# Shaping a minibinder against cutinase

The target is a fungal cutinase, an enzyme that hydrolyses the plant polyester cutin.

Target sequence: MTVLFARGTGEPGNVGILTGPPFFVALAAYMNETRSMSIQGVDYAATTSGFLAGGDPAGAKTMADLINNTLSTCPSTHLTVSGYSQGAQLVHLAMSSLSNTTTSRIKTVVMFGDPKNGTALNGVDASKVMTICDPKDDICKGGDAVLPAHLEYSANAGTAAMFALSGLADVGITSARKISGVDGIVS

Starting minibinder, 69 residues: MTKLEKLKKEAIELLAEEGNINFSIEVKPSKHPKKGRPVNVDFVVSSNGSPELNELMYKVLEEFLDLAQ

Modelled complex:
């Protein structure tokens, strides 16, 4: 299994702290212990100006290149593409730049706090897409206010991970523990 | 502060010092199972950063896993 993840605006590194790490742990917790998973962050600037422009164009290209390279080197991998905040904008932009042959090979897409919430992904069947947007998150309504709900998507890590792993055999989903309630650790 | 909050703060500070860091994370079956975990896996963290930064990110992932139910 391969997971590509784009962090949110101003987050440190290429995987951030708020959403990426709890999502990765939730994936690990629900996965069969005999399987391996590769997680790759998208290296991009994650600036406020990139967010206000609808997603960093260089970041979107980096994500598209990672998708192409992953499918070229590992043609049968279970590929999950994911993003939080501006990282979700990158997912939209990357899908728009990729061929339908390429986007059809993506197994699942997970987006947290998506500024383009309600917009379909180009070339990706809606049944493969989970968008997690809190009703109180202004970002998901096309705003630019960073309200508390936008910072609390770690609580949905379990639900997101269960969806991302759908169709991957023997991952223990029926015995999986809920990770979204990793209580008090993601404030 | 919780242990997780302390680890996250240290990681943020070191990331600010080291600049743009590109992490790759492998999840593998654990050779050394630990009681009280939902699953027994190891995180292997690699980056263009320092070994200290990789260790901090590893500890963050481990603490999240230890707190999972």
């Amino acid at each position: 299994m391969t997971v590509l993840f784009a962090r949110g605006t101003g987050e440190p590194g290429n995987v951030g702290i708020l959403t990426g790490p709890p999502f990765f742990v939730a994936l690990a917790a629900y996965m069969n212990e005999t399987r391996s998973m590769s997680i790759q962050g998208v290296d991009y600037a994650a600036t406020t100006s990139g967010f206000l422009a609808g997603g960093d164009p260089a970041g979107a290209k980096t994500m598209a290149d990672l998708i192409n390279n992953t499918l070229s080197t590992c043609p049968s991998t279970h590929l999950t593409v994911s993003g939080y905040s501006q990282g979700a904008q990158l997912v939209h932009l990357a899908m728009s730049s990729l061929s339908n042959t390429t986007t059809s090979r993506i197994k699942t897409v997970v987006m947290f706090g998506d500024p383009k919430n309600g917009t379909a992904l180009n070339g990706v069947d809606a049944s493969k897409v989970m968008t997690i947007c809190d009703p109180k998150d202004d970002i998901c309504k096309g705003g630019d206010a960073v309200l508390p709900a936008h910072l609390e998507y770690s609580a949905n890590a379990g639900t997101a991970a269960m969806f991302a792993l759908s169709g991957l055999a023997d991952v223990g989903i029926t015995s999986a523990r809920k990770i979204s309630g990793v209580d008090g650790i993601v404030s | 502060m919780t242990k997780l909050e302390k680890l996250k703060k240290e990681a943020i500070e070191l990331l600010a010092e080291e600049g743009n860091i590109n992490f790759s994370i492998e999840v593998k079956p654990s050779k050394h199972p630990k009681k009280g975990r939902p699953v027994n896996v190891d995180f292997v963290v690699s980056s263009n950063g320092s070994p200290e930064l990789n260790e901090l990110m590893y500890k963050v992932l481990e603490e999240f896993l230890d707190l999972a139910q």

The site combines a target strand, Ser36 to Gly41, a helix bearing Pro21, Phe24, Val25 and Ala28, and neighbouring loops. The binder's first strand pairs with the target strand through backbone hydrogen bonds. Its first helix meets target Pro12 and Ile17, while its second lies against the target helix and Ile185.

All structures and binding outcomes here come from computation rather than experiment. Each trial mutates the template, meaning the best design so far.

## 1. Ile25 to Trp

This variant is predicted to bind more weakly than the start. Ile25, in the binder's first strand, rests against target Phe24 and Ile39 and shares a backbone hydrogen bond with the latter. The mutant cannot be placed reliably, but a bulky indole plausibly pushes the paired strands apart.

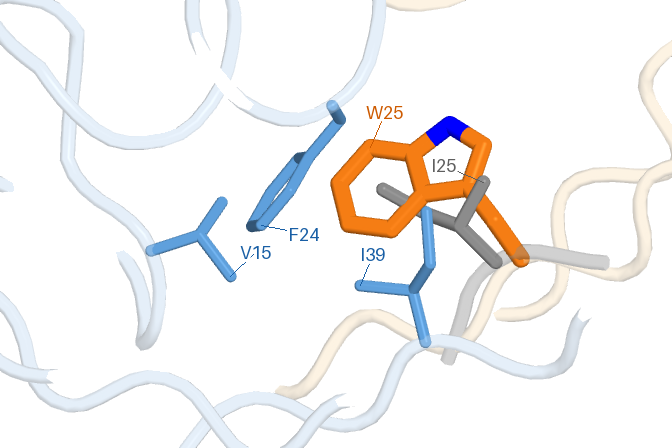
Ile25 to Trp, with the old side chain in gray, the new one in orange, and target Val15, Phe24 and Ile39 in blue. Dashes in these pictures mark polar contacts in a single prediction; some don't hold up in repeat predictions, and the text doesn't count them.

## 2. Ile25 to Thr

With threonine, too, the design is predicted to bind more weakly, and its placement is uncertain. Threonine keeps isoleucine's strand-friendly branching but is shorter and polar, probably a poor match for target Phe24 and Ile39.

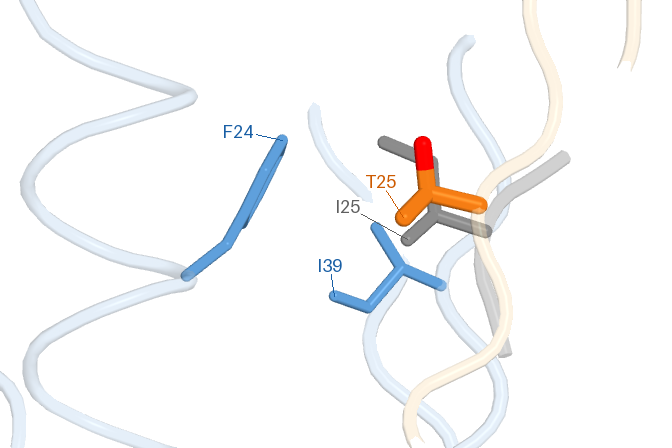
Ile25 to Thr beside target Phe24 and Ile39.

## 3. Phe23 to Tyr and Ile25 to Val

The double mutant is predicted to bind more weakly. Binder Phe23 touches target Val15 while its backbone hydrogen-bonds to Asn14 and Gln40. Tyrosine adds a hydroxyl there, and valine removes a carbon from the packing at position 25. Either could be responsible, and no dependable model of the complex emerges.

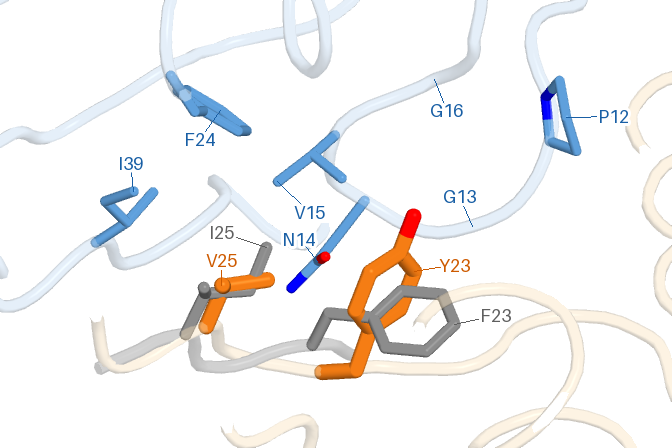
Phe23 to Tyr and Ile25 to Val near target Asn14, Val15, Phe24 and Ile39.

## 4. Leu65 to Arg

Predicted binding weakens. Leu65, on the binder's second helix, lies against target Val25. The arginine variant has no trustworthy bound arrangement, though a long, charged side chain may be hard to accommodate beside that nonpolar residue.

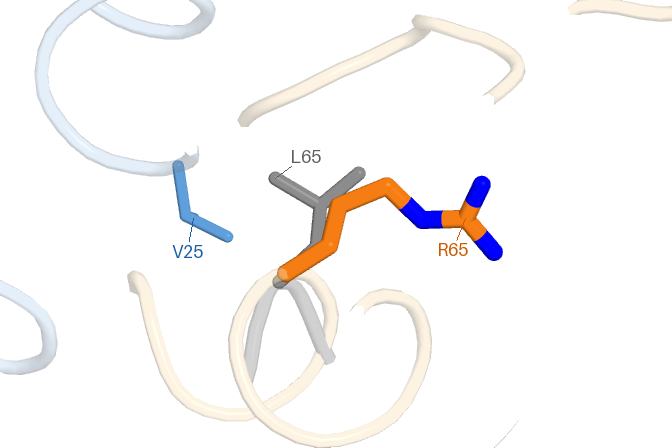
Leu65 to Arg next to target Val25.

## 5. Val27 to Trp and Pro29 to Arg

This pair is predicted to bind more weakly than the template. In the binder's first strand, Val27 contacts target Ala28 and Met37, and Pro29 contacts Glu33 and Thr34. The new contacts cannot be established. Both replacements are much larger, so crowding is plausible, but their effects cannot be separated.

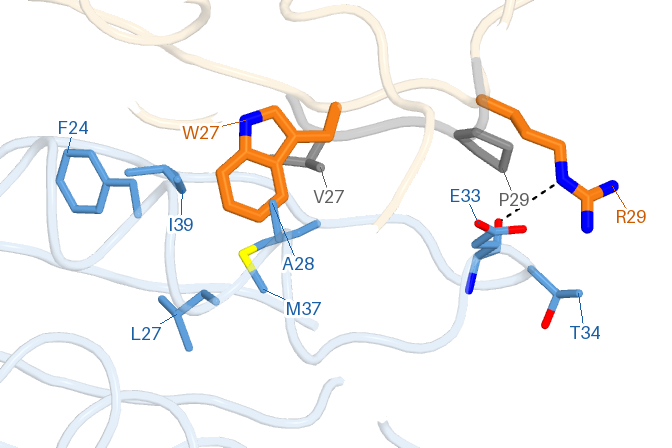
Val27 to Trp and Pro29 to Arg among target Ala28, Glu33, Thr34 and Met37.

## 6. Leu15 to Asn and Val27 to Met

Predicted binding is about the same, so the template stays. On the binder's first helix, Asn15 retains leucine's contact with target Pro12 and adds a hydrogen bond to the Gly13 backbone. Binder Met27 keeps valine's partners and also reaches target Met31. However, the backbone bond between binder Phe23 and target Gly41 disappears, among other shifts, so gains and losses may cancel.

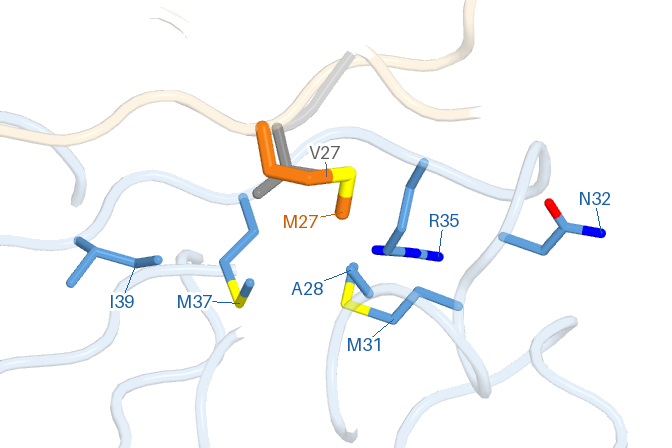
Val27 to Met with target Ala28, Met31 and Met37.

## 7. Glu26 to Asp

The shorter acid is predicted to bind about as well and is not kept. Binder Glu26 both packs against and hydrogen-bonds to target Ser38. Aspartate preserves only the hydrogen bond, suggesting that the packing contributes little.

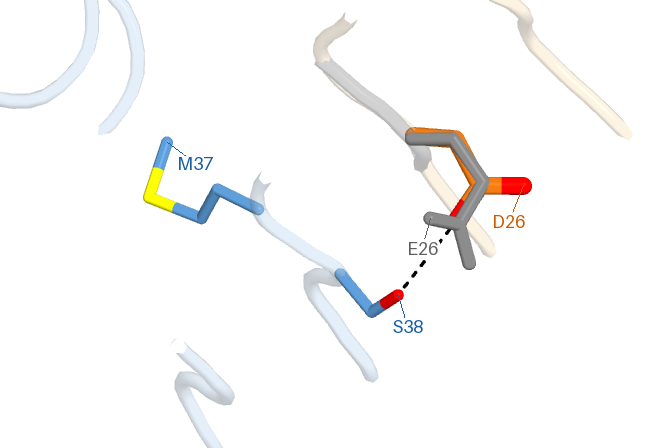
Glu26 to Asp beside target Met37 and Ser38.

## 8. Phe64 to Met

This design is predicted to bind far more tightly and becomes the template. On the binder's second helix, Phe64 touches target Pro21, Pro22, Val25 and Ile185. Methionine keeps all but Ile185, and binder Leu61 now reaches target Val25. A flexible chain in place of a rigid ring may let the helices settle together better, although the contacts alone hardly explain so large a gain.

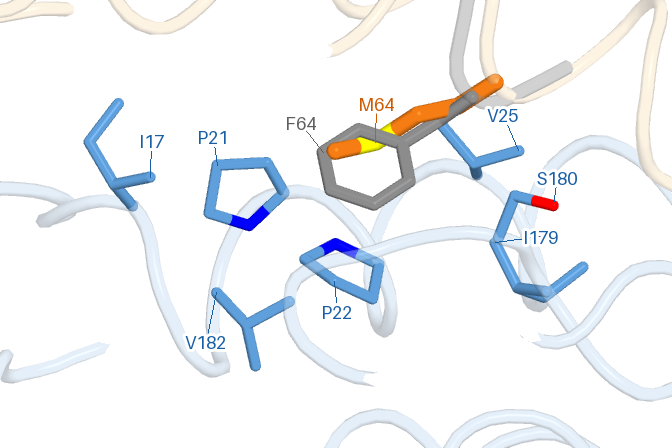
Phe64 to Met near target Pro21, Pro22 and Val25.

## 9. Leu65 to Gln

Predicted binding is essentially unchanged, and leucine stays. Glutamine only grazes target Val25, and binder Leu61 loses its contact with that residue. Leucine's packing therefore seems dispensable in this template; arginine's earlier cost may reflect its charge or length.

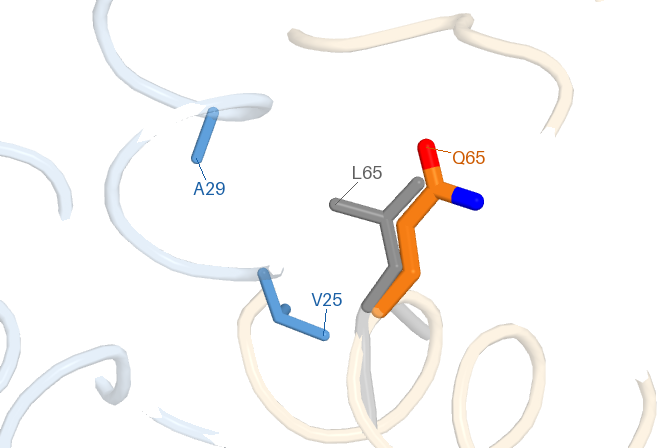
Leu65 to Gln beside target Val25 and Ala29.

## 10. Val27 to Ile and Met64 to Asp

Together these are predicted to bind much like the template, and neither is kept. Binder Ile27 adds contacts with target Met31 and Ile39, whereas Asp64 gives up target Pro21 and Pro22 and retains Val25. Better strand packing may offset poorer helix packing, or position 64 may chiefly benefit from lacking the bulky ring.

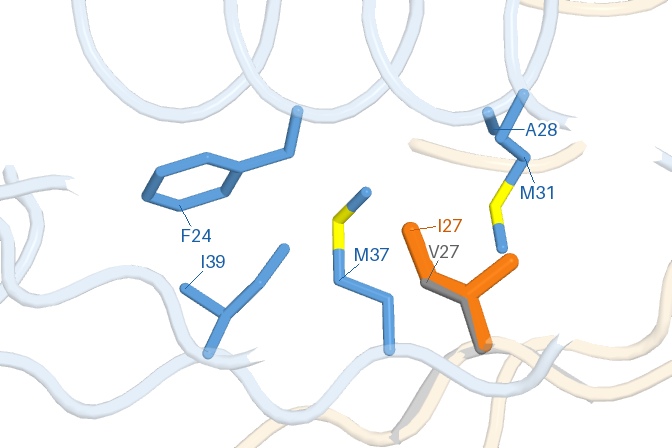
Val27 to Ile among target Ala28, Met31, Met37 and Ile39.

## 11. Asn22 to Thr and Ile25 to Val

This variant is predicted to bind far more weakly. Binder Asn22, in the loop before the first strand, hydrogen-bonds to target Asp43. Threonine may not reach that partner, and valine may underfill the space by target Phe24 and Ile39. No reliable structure confirms either idea, and neither mutation is tested alone.

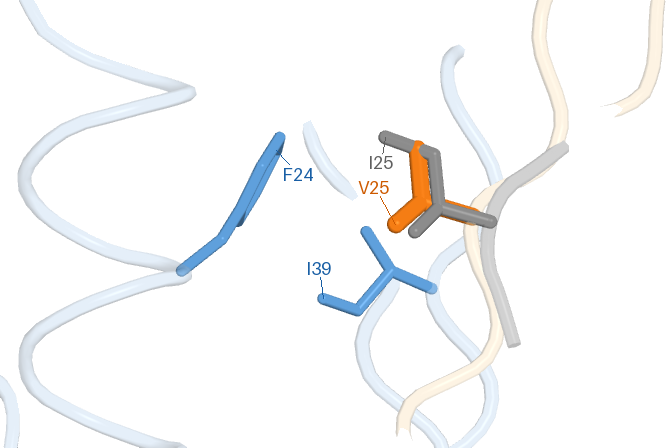
Ile25 to Val beside target Phe24 and Ile39.

## 12. Lys59 to Gln and Ala68 to Leu

The design is predicted to bind more tightly, and both mutations enter the template. At the end of the binder's second helix, Ala68 only brushes target Ile179, while leucine nestles against Val182 and Ile185. Binder Met64 also gains target Ile185, and binder Gln69 forms a backbone hydrogen bond with target Ser180. Position 59 makes no lasting contact either way, so leucine is the likelier contributor, though it is not isolated.

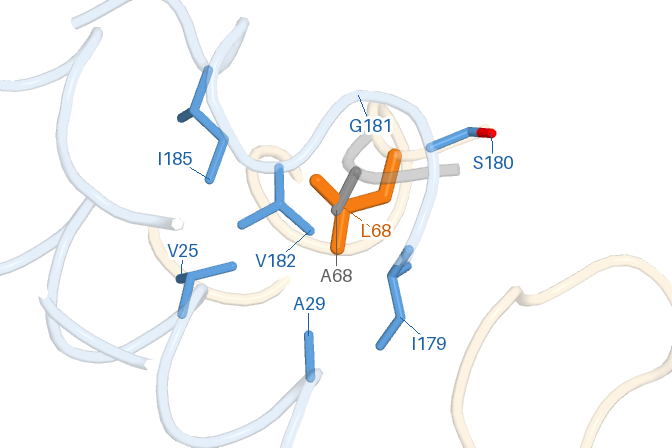
Ala68 to Leu near target Ile179, Val182 and Ile185.

## 13. Leu68 to Gln and Gln69 to Ser

With these mutations, the binder is predicted to bind far more weakly. Its Gln68 leaves target Val182 and Ile185 and merely skims Val25 and Ala29, while Ser69 loses the backbone bond to target Ser180. This fits a need for nonpolar packing at the binder's end, though both mutations may contribute.

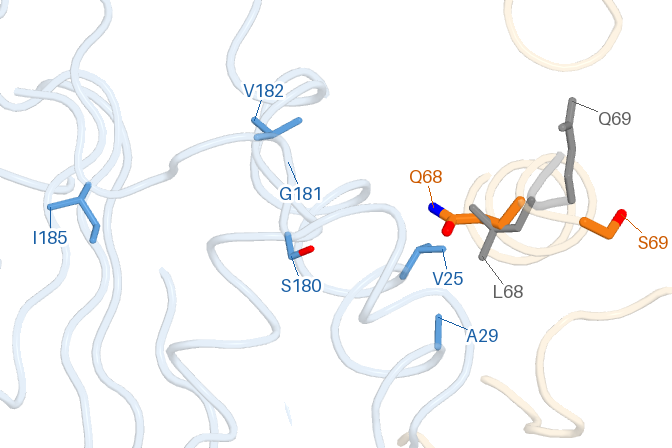
Leu68 to Gln and Gln69 to Ser with target Ser180, Val182 and Ile185.

## 14. Val39 to Lys

Predicted binding stays level, so valine remains. In a binder loop, Val39 touches target Ala29 and Asn32. Lysine contacts target Ala29 and Glu33 and hydrogen-bonds to the backbones of Ala29 and Met31. Binder Asn40 and Gln69 lose hydrogen bonds, perhaps offsetting the gain.

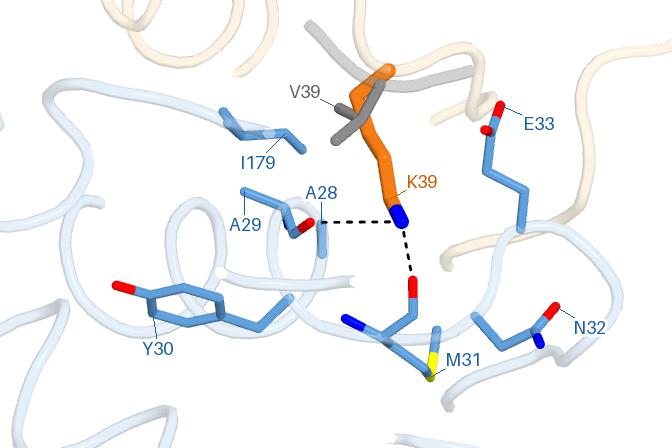
Val39 to Lys near target Ala29, Met31, Asn32 and Glu33.

## 15. Ala11 to Leu

The mutant is predicted to bind more tightly and becomes the template. Ala11, on the binder's first helix, has no persistent target contact, whereas leucine reaches target Ile17. Covering this nonpolar side chain apparently outweighs losing the contact of binder Lys8 with target Ser187 and the bond from binder Gln69 to target Ser180.

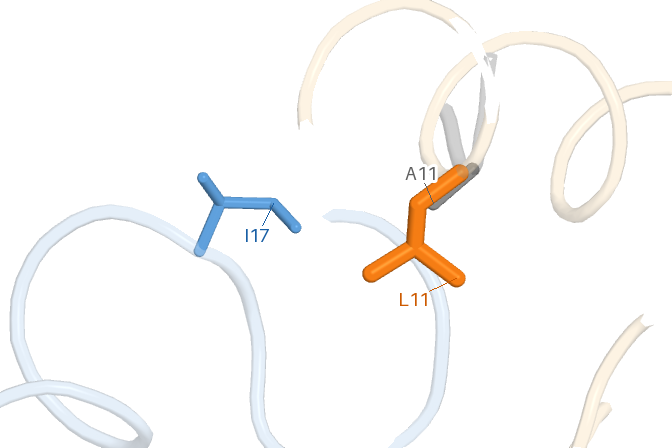
Ala11 to Leu beside target Ile17.

## 16. Tyr58 to Arg

The variant is predicted to bind about equally well and is not adopted. Neither side chain, on the binder's second helix, steadily touches the target. Contacts elsewhere shift in both directions, with no evident net effect.

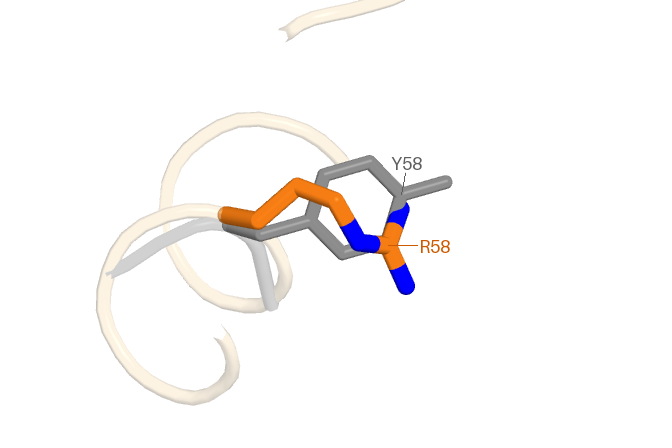
Tyr58 to Arg, with no target residue near enough to draw.

## The best design

The best design carries Ala11 to Leu, Lys59 to Gln, Phe64 to Met and Ala68 to Leu. It is predicted to bind far more tightly than the start, with a confidently modelled interface.

Final sequence: MTKLEKLKKELIELLAEEGNINFSIEVKPSKHPKKGRPVNVDFVVSSNGSPELNELMYQVLEEMLDLLQ

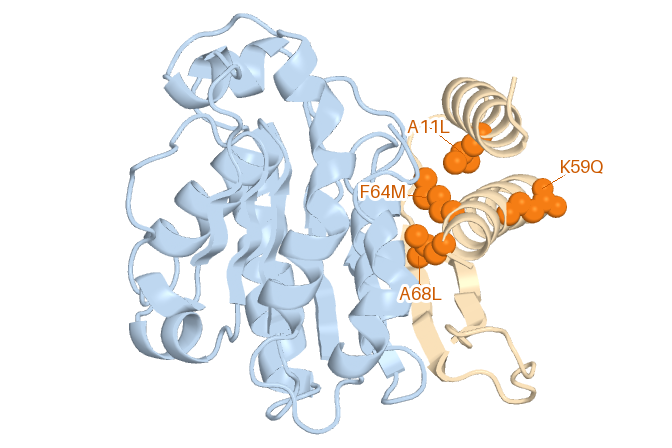
The final complex, with the target in pale blue, the binder in pale orange and side chains that differ from the start as orange spheres.

## What this target wants

The predictions favor a binder strand paired with the target's strand and flanked by well-fitted nonpolar side chains. Along the binder, they support keeping Ile25 against target Phe24 and Ile39. Asn22, Phe23 and a medium-sized hydrophobic residue at 27 also look worth preserving, although that evidence comes from paired mutations.

On the binder's helices, they favor Leu11 against target Ile17, flexible Met64 over target Pro21, Pro22 and Val25, and probably Leu68 against target Val182 and Ile185. Binder positions 26, 39 and 58 tolerate the substitutions tried, and added hydrogen bonds bring no clear predicted gain.

The predictions argue against tryptophan or threonine at binder position 25, phenylalanine at 64 and arginine at 65. They also disfavor enlarging 27 and 29 together, or combining a polar 68 with a shortened 69.